# Recognition of a DUF4156 domain-containing protein by a nanobody

A surface that mixes nonpolar side chains with charges of both signs poses a double problem. A binder must cover the nonpolar groups, and it must compensate any charged group that it deprives of water. The site considered here, on a DUF4156 domain-containing protein from a Candidatus Rokubacteria bacterium, presented such a mixture across helix, strand and loop.

Target sequence: MTRRREAITRAATIAVLLATLATGCSEPRWTLWELRGTDATKKQSGLERQFCETLREQAERNEREVVELFARIDRQVVAAGGRPEPMTRVPITYRCRRDGERLSAQAK

Starting nanobody sequence: QVQLQESGGGLVQAGGSLRLSCAASGTNISNYYVGWYRQAPGKEREFVATIIHRGGTFYADSVKGRFTISRDNAKNTVYLQMNSLKPEDTAVYYCAVISRSRSRPNYWGQGTQVTVSS

Backbone model:
Amino acid sequence: MTRRREAITRAATIAVLLATLATGCSEPRWTLWELRGTDATKKQSGLERQFCETLREQAERNEREVVELFARIDRQVVAAGGRPEPMTRVPITYRCRRDGERLSAQAK
Amino acid sequence: QVQLQESGGGLVQAGGSLRLSCAASGTNISNYYVGWYRQAPGKEREFVATIIHRGGTFYADSVKGRFTISRDNAKNTVYLQMNSLKPEDTAVYYCAVISRSRSRPNYWGQGTQVTVSS
Repeated sequence: MTRRREAITRAATIAVLLATLATGCSEPRWTLWELRGTDATKKQSGLERQFCETLREQAERNEREVVELFARIDRQVVAAGGRPEPMTRVPITYRCRRDGERLSAQAK
Repeated sequence: QVQLQESGGGLVQAGGSLRLSCAASGTNISNYYVGWYRQAPGKEREFVATIIHRGGTFYADSVKGRFTISRDNAKNTVYLQMNSLKPEDTAVYYCAVISRSRSRPNYWGQGTQVTVSS
């Protein structure tokens, strides 16, 4: 009786663990890409789609704030009669793509 | 791995002062623009102050004359001294380490709450 209950408990625990892993493995996985000019870099792979989109939105919001910061600093420097520092930063954008999809070279 | 740790937030009465700190590890902040942003409930995140890698300082109009940003390179830490605080200064304050170079990533802290009661 006790050994059978322990075996059933272990089997239930293993089944829950396997179901959890199988659920995660059965969904398409997504990669967050960072695009800087002509460069594309994987930031994180194996993501659930909604989580990838959450990370993408946060990263793009942060980039917009950085761009606005630089524009504000440059305006204040000009207003004070100075010359802004040269900018070598290109715009950074983010994309979520399914794992294994090729990033196309989009002209736009 | 770069990490930013904000501290010094809390509850303060209007007219009071607080000093925020942003301690960095994993990079030398003297080569970056380091700044403070804030976000109040229901509002967009807004710029507060920045110190650039050559030492210049820049402030939002709403805080000029009341807030002072400074850097201690030996401690790899940036400070925001906030004086004459007003209820409208209530927000989560974020530290950010930012470069004008495309080859360097940006870093953001987790935020520290500042609450100014009237």

Residues are numbered sequentially along each chain, without an antibody numbering scheme. All structures were predictions, and the changes in binding were computed from them rather than measured. Each variant made one replacement in the baseline, the best design up to that point. The first baseline was the starting nanobody, which could not be placed reliably on the target.

1. F58P, in the binder's CDR2, was predicted to weaken binding. Neither the baseline nor the variant had a dependable bound geometry, so contacts could not explain the result. Proline removes the aromatic ring, restricts the backbone and lacks an amide hydrogen, and any of these might have mattered. F58 was retained.

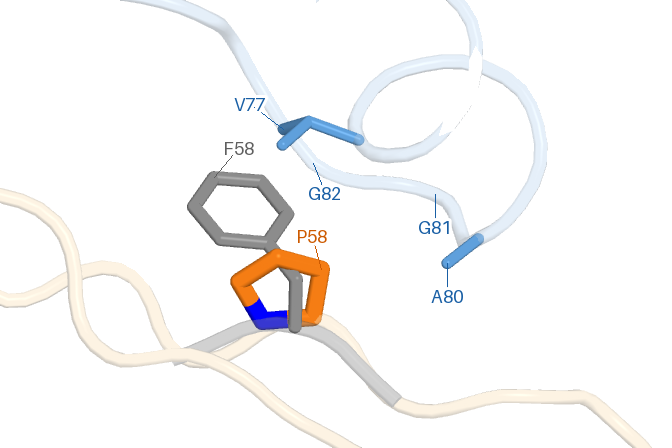
F58P near target V77, A80, G81 and G82, with the old binder laid onto the new pose, the old side chain in gray, the new one in orange and target residues in blue. Here and below, any dashes link polar atoms that lie close in one sampled model; the text follows the consensus of the predictions, so the two can differ.

2. F58G, at the same binder position, was also predicted to weaken binding, and was discarded. The placement remained uncertain. Glycine loosens a backbone whereas proline stiffens it, but both tend to suit β-structure poorly, so the shared cost may have lain in the nanobody's own conformation.

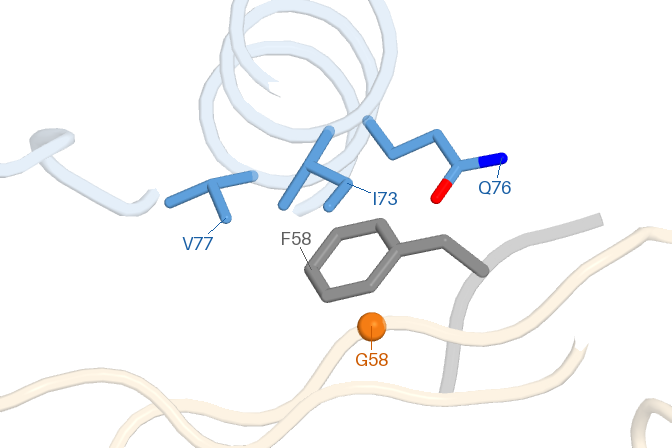
F58G beside target I73, Q76 and V77.

3. The CDR3 replacement R102H left predicted binding about the same. It exchanged a long cation for a shorter, mostly neutral ring. Without a reliable pose, neither side chain could be assigned a partner, and the baseline kept its arginine.

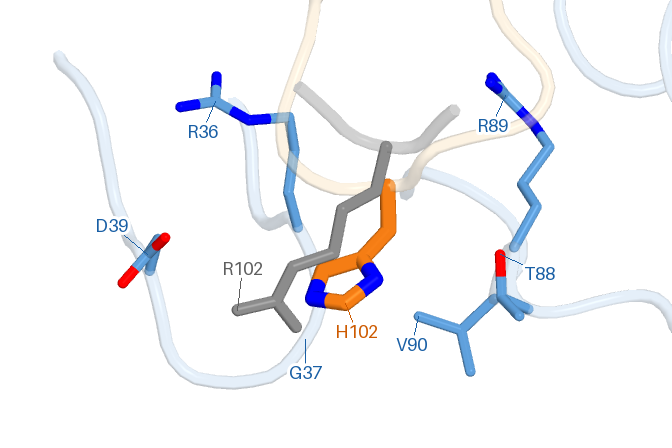
R102H with target R36, D39, T88, R89 and V90.

4. Y33L, in CDR1, made no appreciable difference to predicted binding and was not adopted. Leucine preserved nonpolar bulk while giving up the ring and hydroxyl. Because the complex was still poorly defined, the result said little about what those groups might do in a settled interface.

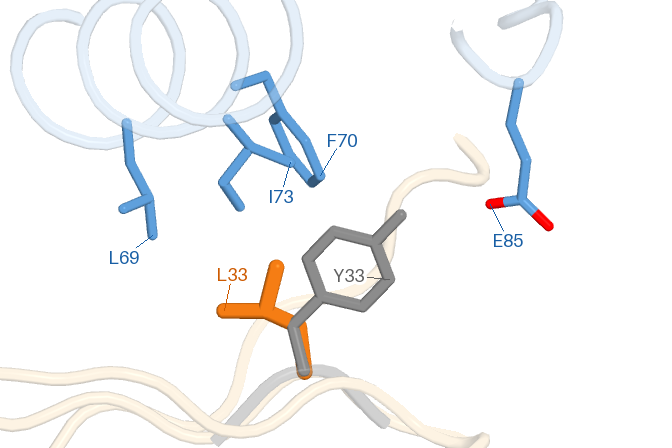
Y33L near target L69, F70, I73 and E85.

5. I98M, in CDR3, was predicted to strengthen binding. The nanobody now took up a well-defined position, with its M98 resting against V66 and L69 on the target helix. Isoleucine branches close to the backbone, whereas methionine is longer and more pliable, and probably fitted this nonpolar patch more easily. The variant became the baseline.

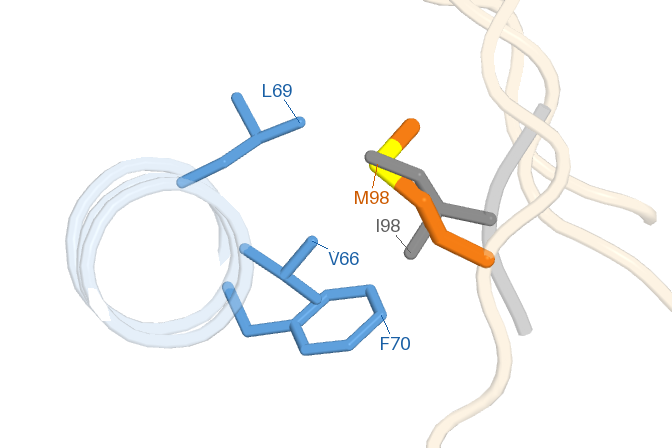
I98M with target V66, L69 and F70.

6. Next door in CDR3, S99I was predicted to weaken binding greatly. Binder S99 had made a backbone hydrogen bond to target R89, and with isoleucine the complex could no longer be modelled with confidence. Since that bond did not use the serine hydroxyl, the likely fault was indirect: a bulky, branched side chain may have crowded the loop or displaced its main chain. Serine stayed.

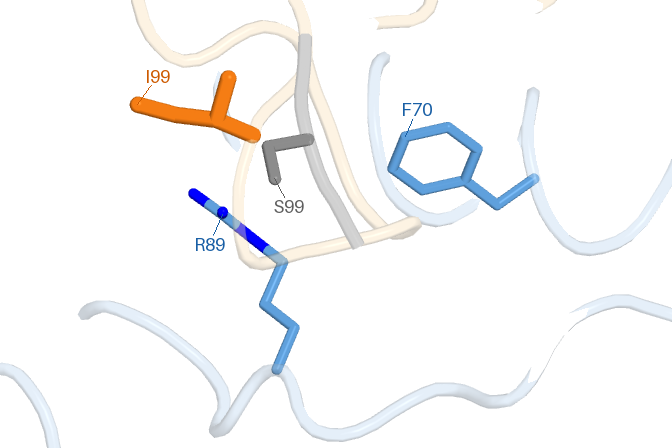
S99I near target F70 and R89, with the variant laid onto the earlier design's pose.

7. A large weakening of binding was predicted for Y33E, in CDR1. In the baseline, binder Y33 lay against target F70 and I73 and hydrogen-bonded to target E85, whereas the variant had no reliable placement. Glutamate would have withdrawn the ring from a nonpolar surface and brought a negative charge toward another carboxylate, a plausible double penalty. The neutral result for leucine had come before the interface was defined and was not directly comparable. Y33 was kept.

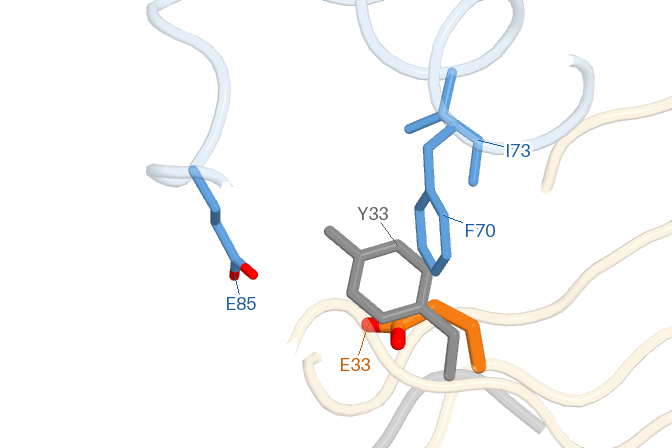
Y33E beside target F70, I73 and E85.

8. With R54G, in CDR2, predicted binding was essentially unchanged, and the baseline stood. Binder R54 had only grazed target E85, and glycine made no persistent contact. Although arginine and glutamate carry opposite charges, this pair had not formed a salt bridge, and their proximity apparently contributed little.

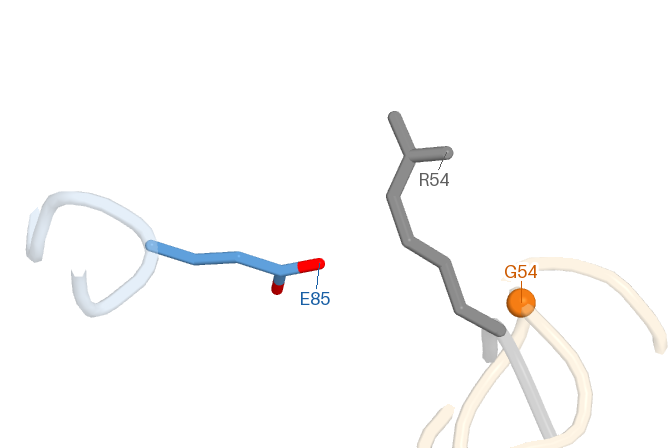
R54G and target E85.

9. F58Y, in CDR2, was predicted neither to strengthen nor to weaken binding noticeably. Tyrosine covered target I73 and Q76 just as phenylalanine had, and its hydroxyl found no evident partner. Elsewhere, binder N106 gained a hydrogen bond to target E63, without net benefit. The replacement was not carried forward.

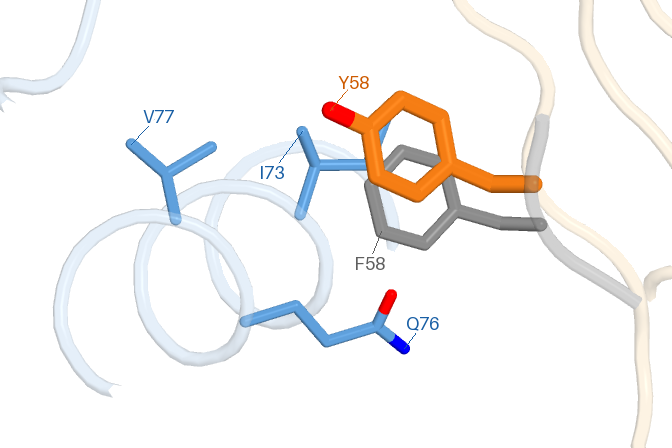
F58Y alongside target I73, Q76 and V77.

10. In CDR3, N106I was predicted to weaken binding sharply and was rejected. Binder N106 had leaned on target V66, but the isoleucine variant lost the defined pose. Contact with a valine did not necessarily make this a nonpolar pocket, since target E63 and R89 also lay nearby. A branched hydrocarbon may have suited neither these charged neighbours nor the shape of the loop.

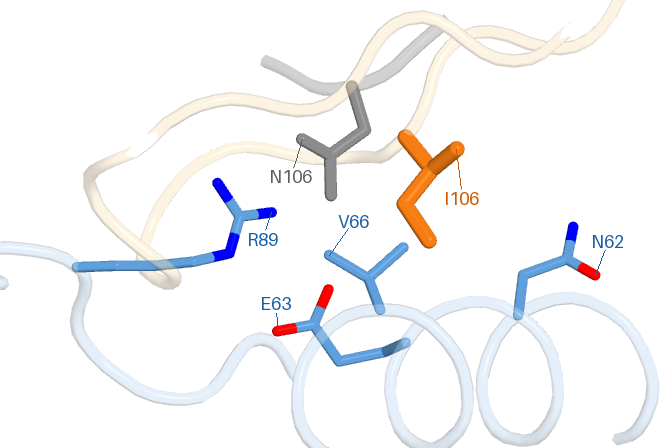
N106I near target N62, E63, V66 and R89, with the variant superposed on the earlier design's pose.

11. The charge-conserving CDR3 replacement R100K was predicted to weaken binding. Binder R100 had lain along target F70 and M87, formed salt bridges with D74 and E85, and paired its backbone with that of T88 and R89. Lysine preserved most of this, but traded the E85 salt bridge for packing against that residue and a hydrogen bond to its backbone. An added backbone hydrogen bond to target T88 and contact between binder M98 and target F70 did not compensate. Arginine's broad guanidinium group probably engaged this acidic region better than a compact ammonium group could, and R100 remained.

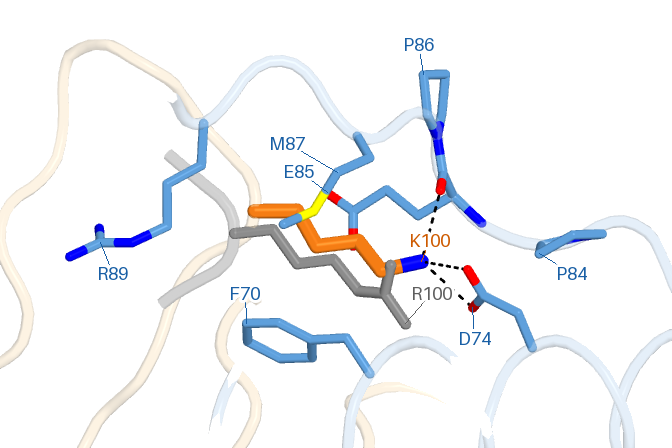
R100K among target F70, D74, E85, M87 and R89.

12. F58D, in CDR2, left predicted binding close to that of the baseline and was not retained. Aspartate gave up contact with target I73, still touched Q76 and formed a salt bridge with R72. Elsewhere, binder M98 reached target F70 and binder W108 reached target E65, while binder R100 lost its backbone pairing with target T88. The gains and losses appeared to cancel. An aromatic ring was thus dispensable in this background, consistent with a conformational reason for the proline and glycine results.

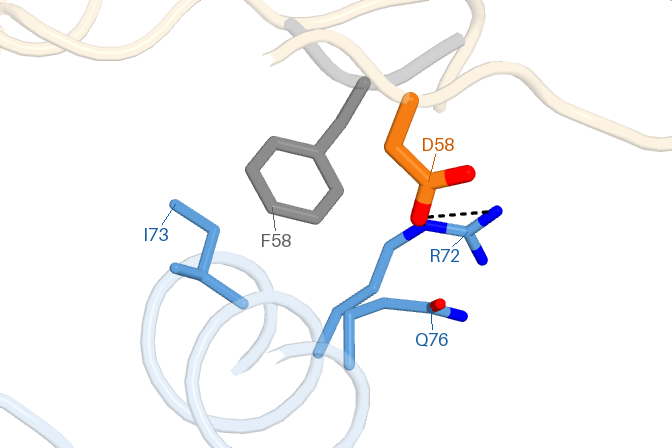
F58D with target R72, I73 and Q76.

13. Binding was predicted to weaken severely with R100N, in CDR3. The variant had no trustworthy pose in which to trace contacts. Short and neutral, asparagine could not reproduce arginine's salt bridges with target D74 and E85, and was unlikely to span F70 and M87. Together with the milder loss for lysine, this suggested that both reach and positive charge mattered. The baseline was unchanged.

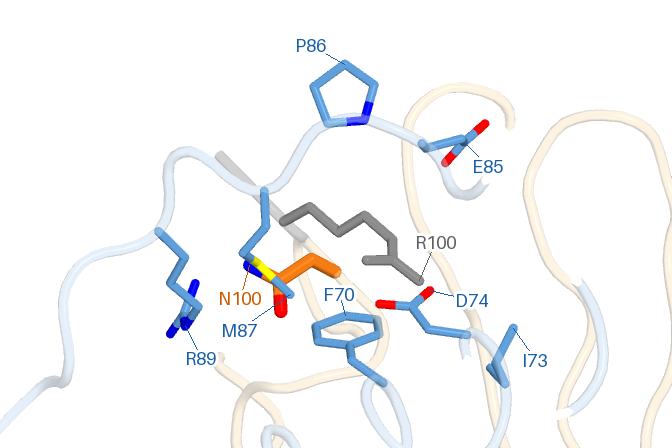
R100N near target F70, D74, E85 and M87, with the variant laid onto the earlier design's pose.

14. N106D, in CDR3, was predicted to strengthen binding. Where asparagine had touched target V66, aspartate formed a salt bridge with target R89, although it also came close to the like charge of target E63. Binder R102 gained a backbone hydrogen bond to target T88 and lost contact with V90. The replacement added charge with almost no change in size, and the attraction presumably outweighed the repulsion. It joined I98M in the baseline.

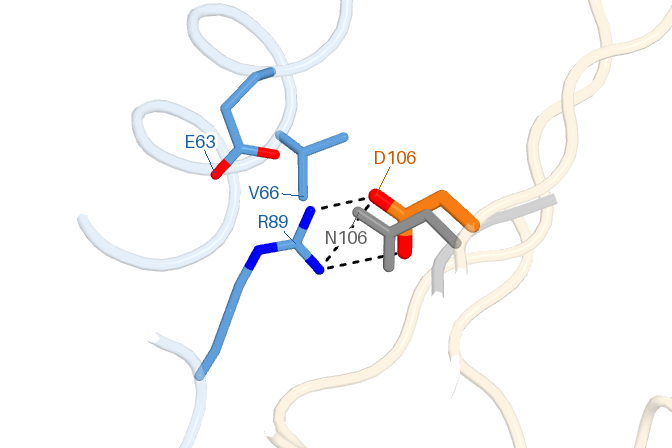
N106D beside target E63, V66 and R89.

15. At the same binder position, D106H was predicted to weaken binding greatly. It removed the carboxylate that had paired with target R89, and the placement became uncertain. Any relief of repulsion from target E63 was evidently insufficient. Lost charge alone seemed an incomplete explanation, because neutral asparagine had supported a defined complex. Histidine, like isoleucine, may have had an unsuitable shape, and D106 was kept.

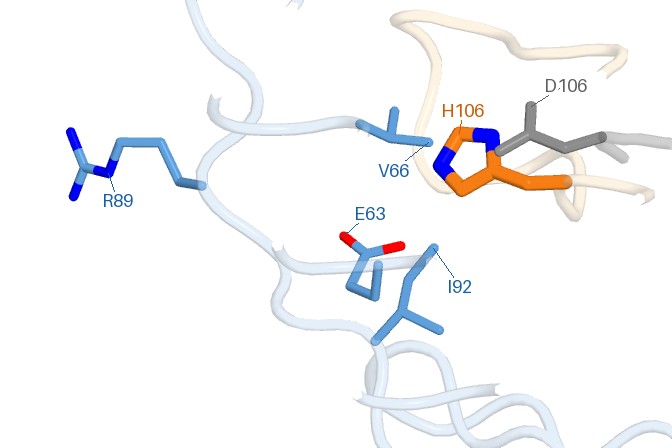
D106H with target E63, V66, R89 and I92.

16. Stronger binding was predicted for P105D, in CDR3. Proline had only brushed target R36, whereas aspartate formed salt bridges with R36 and K43 on the target's strands, despite the nearby negative charge of E34. Binder R102 also gained a hydrogen bond to the backbone of target R36, a salt bridge with D39 and renewed contact with V90. The benefit probably came from charge pairing, perhaps helped by freeing the loop from proline's constraint. The replacement was adopted.

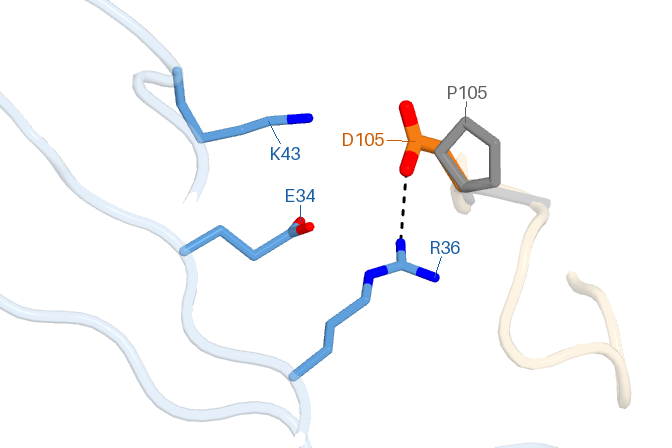
P105D near target E34, R36 and K43.

The best design combined I98M, P105D and N106D. It had a confidently modelled interface and was predicted to bind far more strongly than the starting nanobody.

Final nanobody sequence: QVQLQESGGGLVQAGGSLRLSCAASGTNISNYYVGWYRQAPGKEREFVATIIHRGGTFYADSVKGRFTISRDNAKNTVYLQMNSLKPEDTAVYYCAVMSRSRSRDDYWGQGTQVTVSS

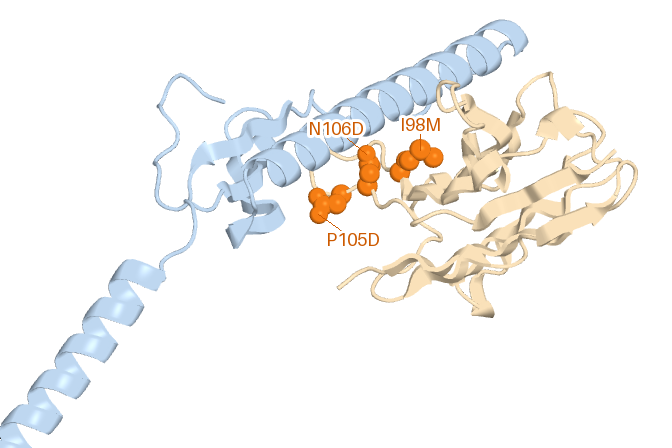
The whole final complex, with the target in pale blue, the binder in pale orange and the side chains introduced by I98M, P105D and N106D as orange spheres.

The predictions favored a binder that covered the nonpolar face of the target helix and paired with the charges around it. On the helix, this meant a flexible nonpolar methionine at binder position 98, against target V66, L69 and F70, and a tyrosine at position 33, which covered target F70 and I73 while hydrogen-bonding to E85. Binder Y37, R45, F47 and W108 in the framework, and T50 in CDR2, also lined the helix, although none was varied.

Beside the helix, the predictions favored specifically placed charges in CDR3. Arginine was preferred at binder position 100, where in the final model it paired with target D74 and met E85 through that residue's backbone. Aspartate was preferred at binder position 105, facing target R36 and K43, and at 106, facing target R89. A small serine at binder position 99 accompanied backbone bonding to the target loop. Binder R102 linked that loop to target R36 and D39, though its contribution was not tested in the settled interface.

Binder position 54 could do without its side chain, and position 58 accepted either an aromatic ring or aspartate. The predictions disfavored proline or glycine at 58, an acid at 33, branched bulk at 99, a shorter or uncharged side chain at 100, and isoleucine or histidine at 106.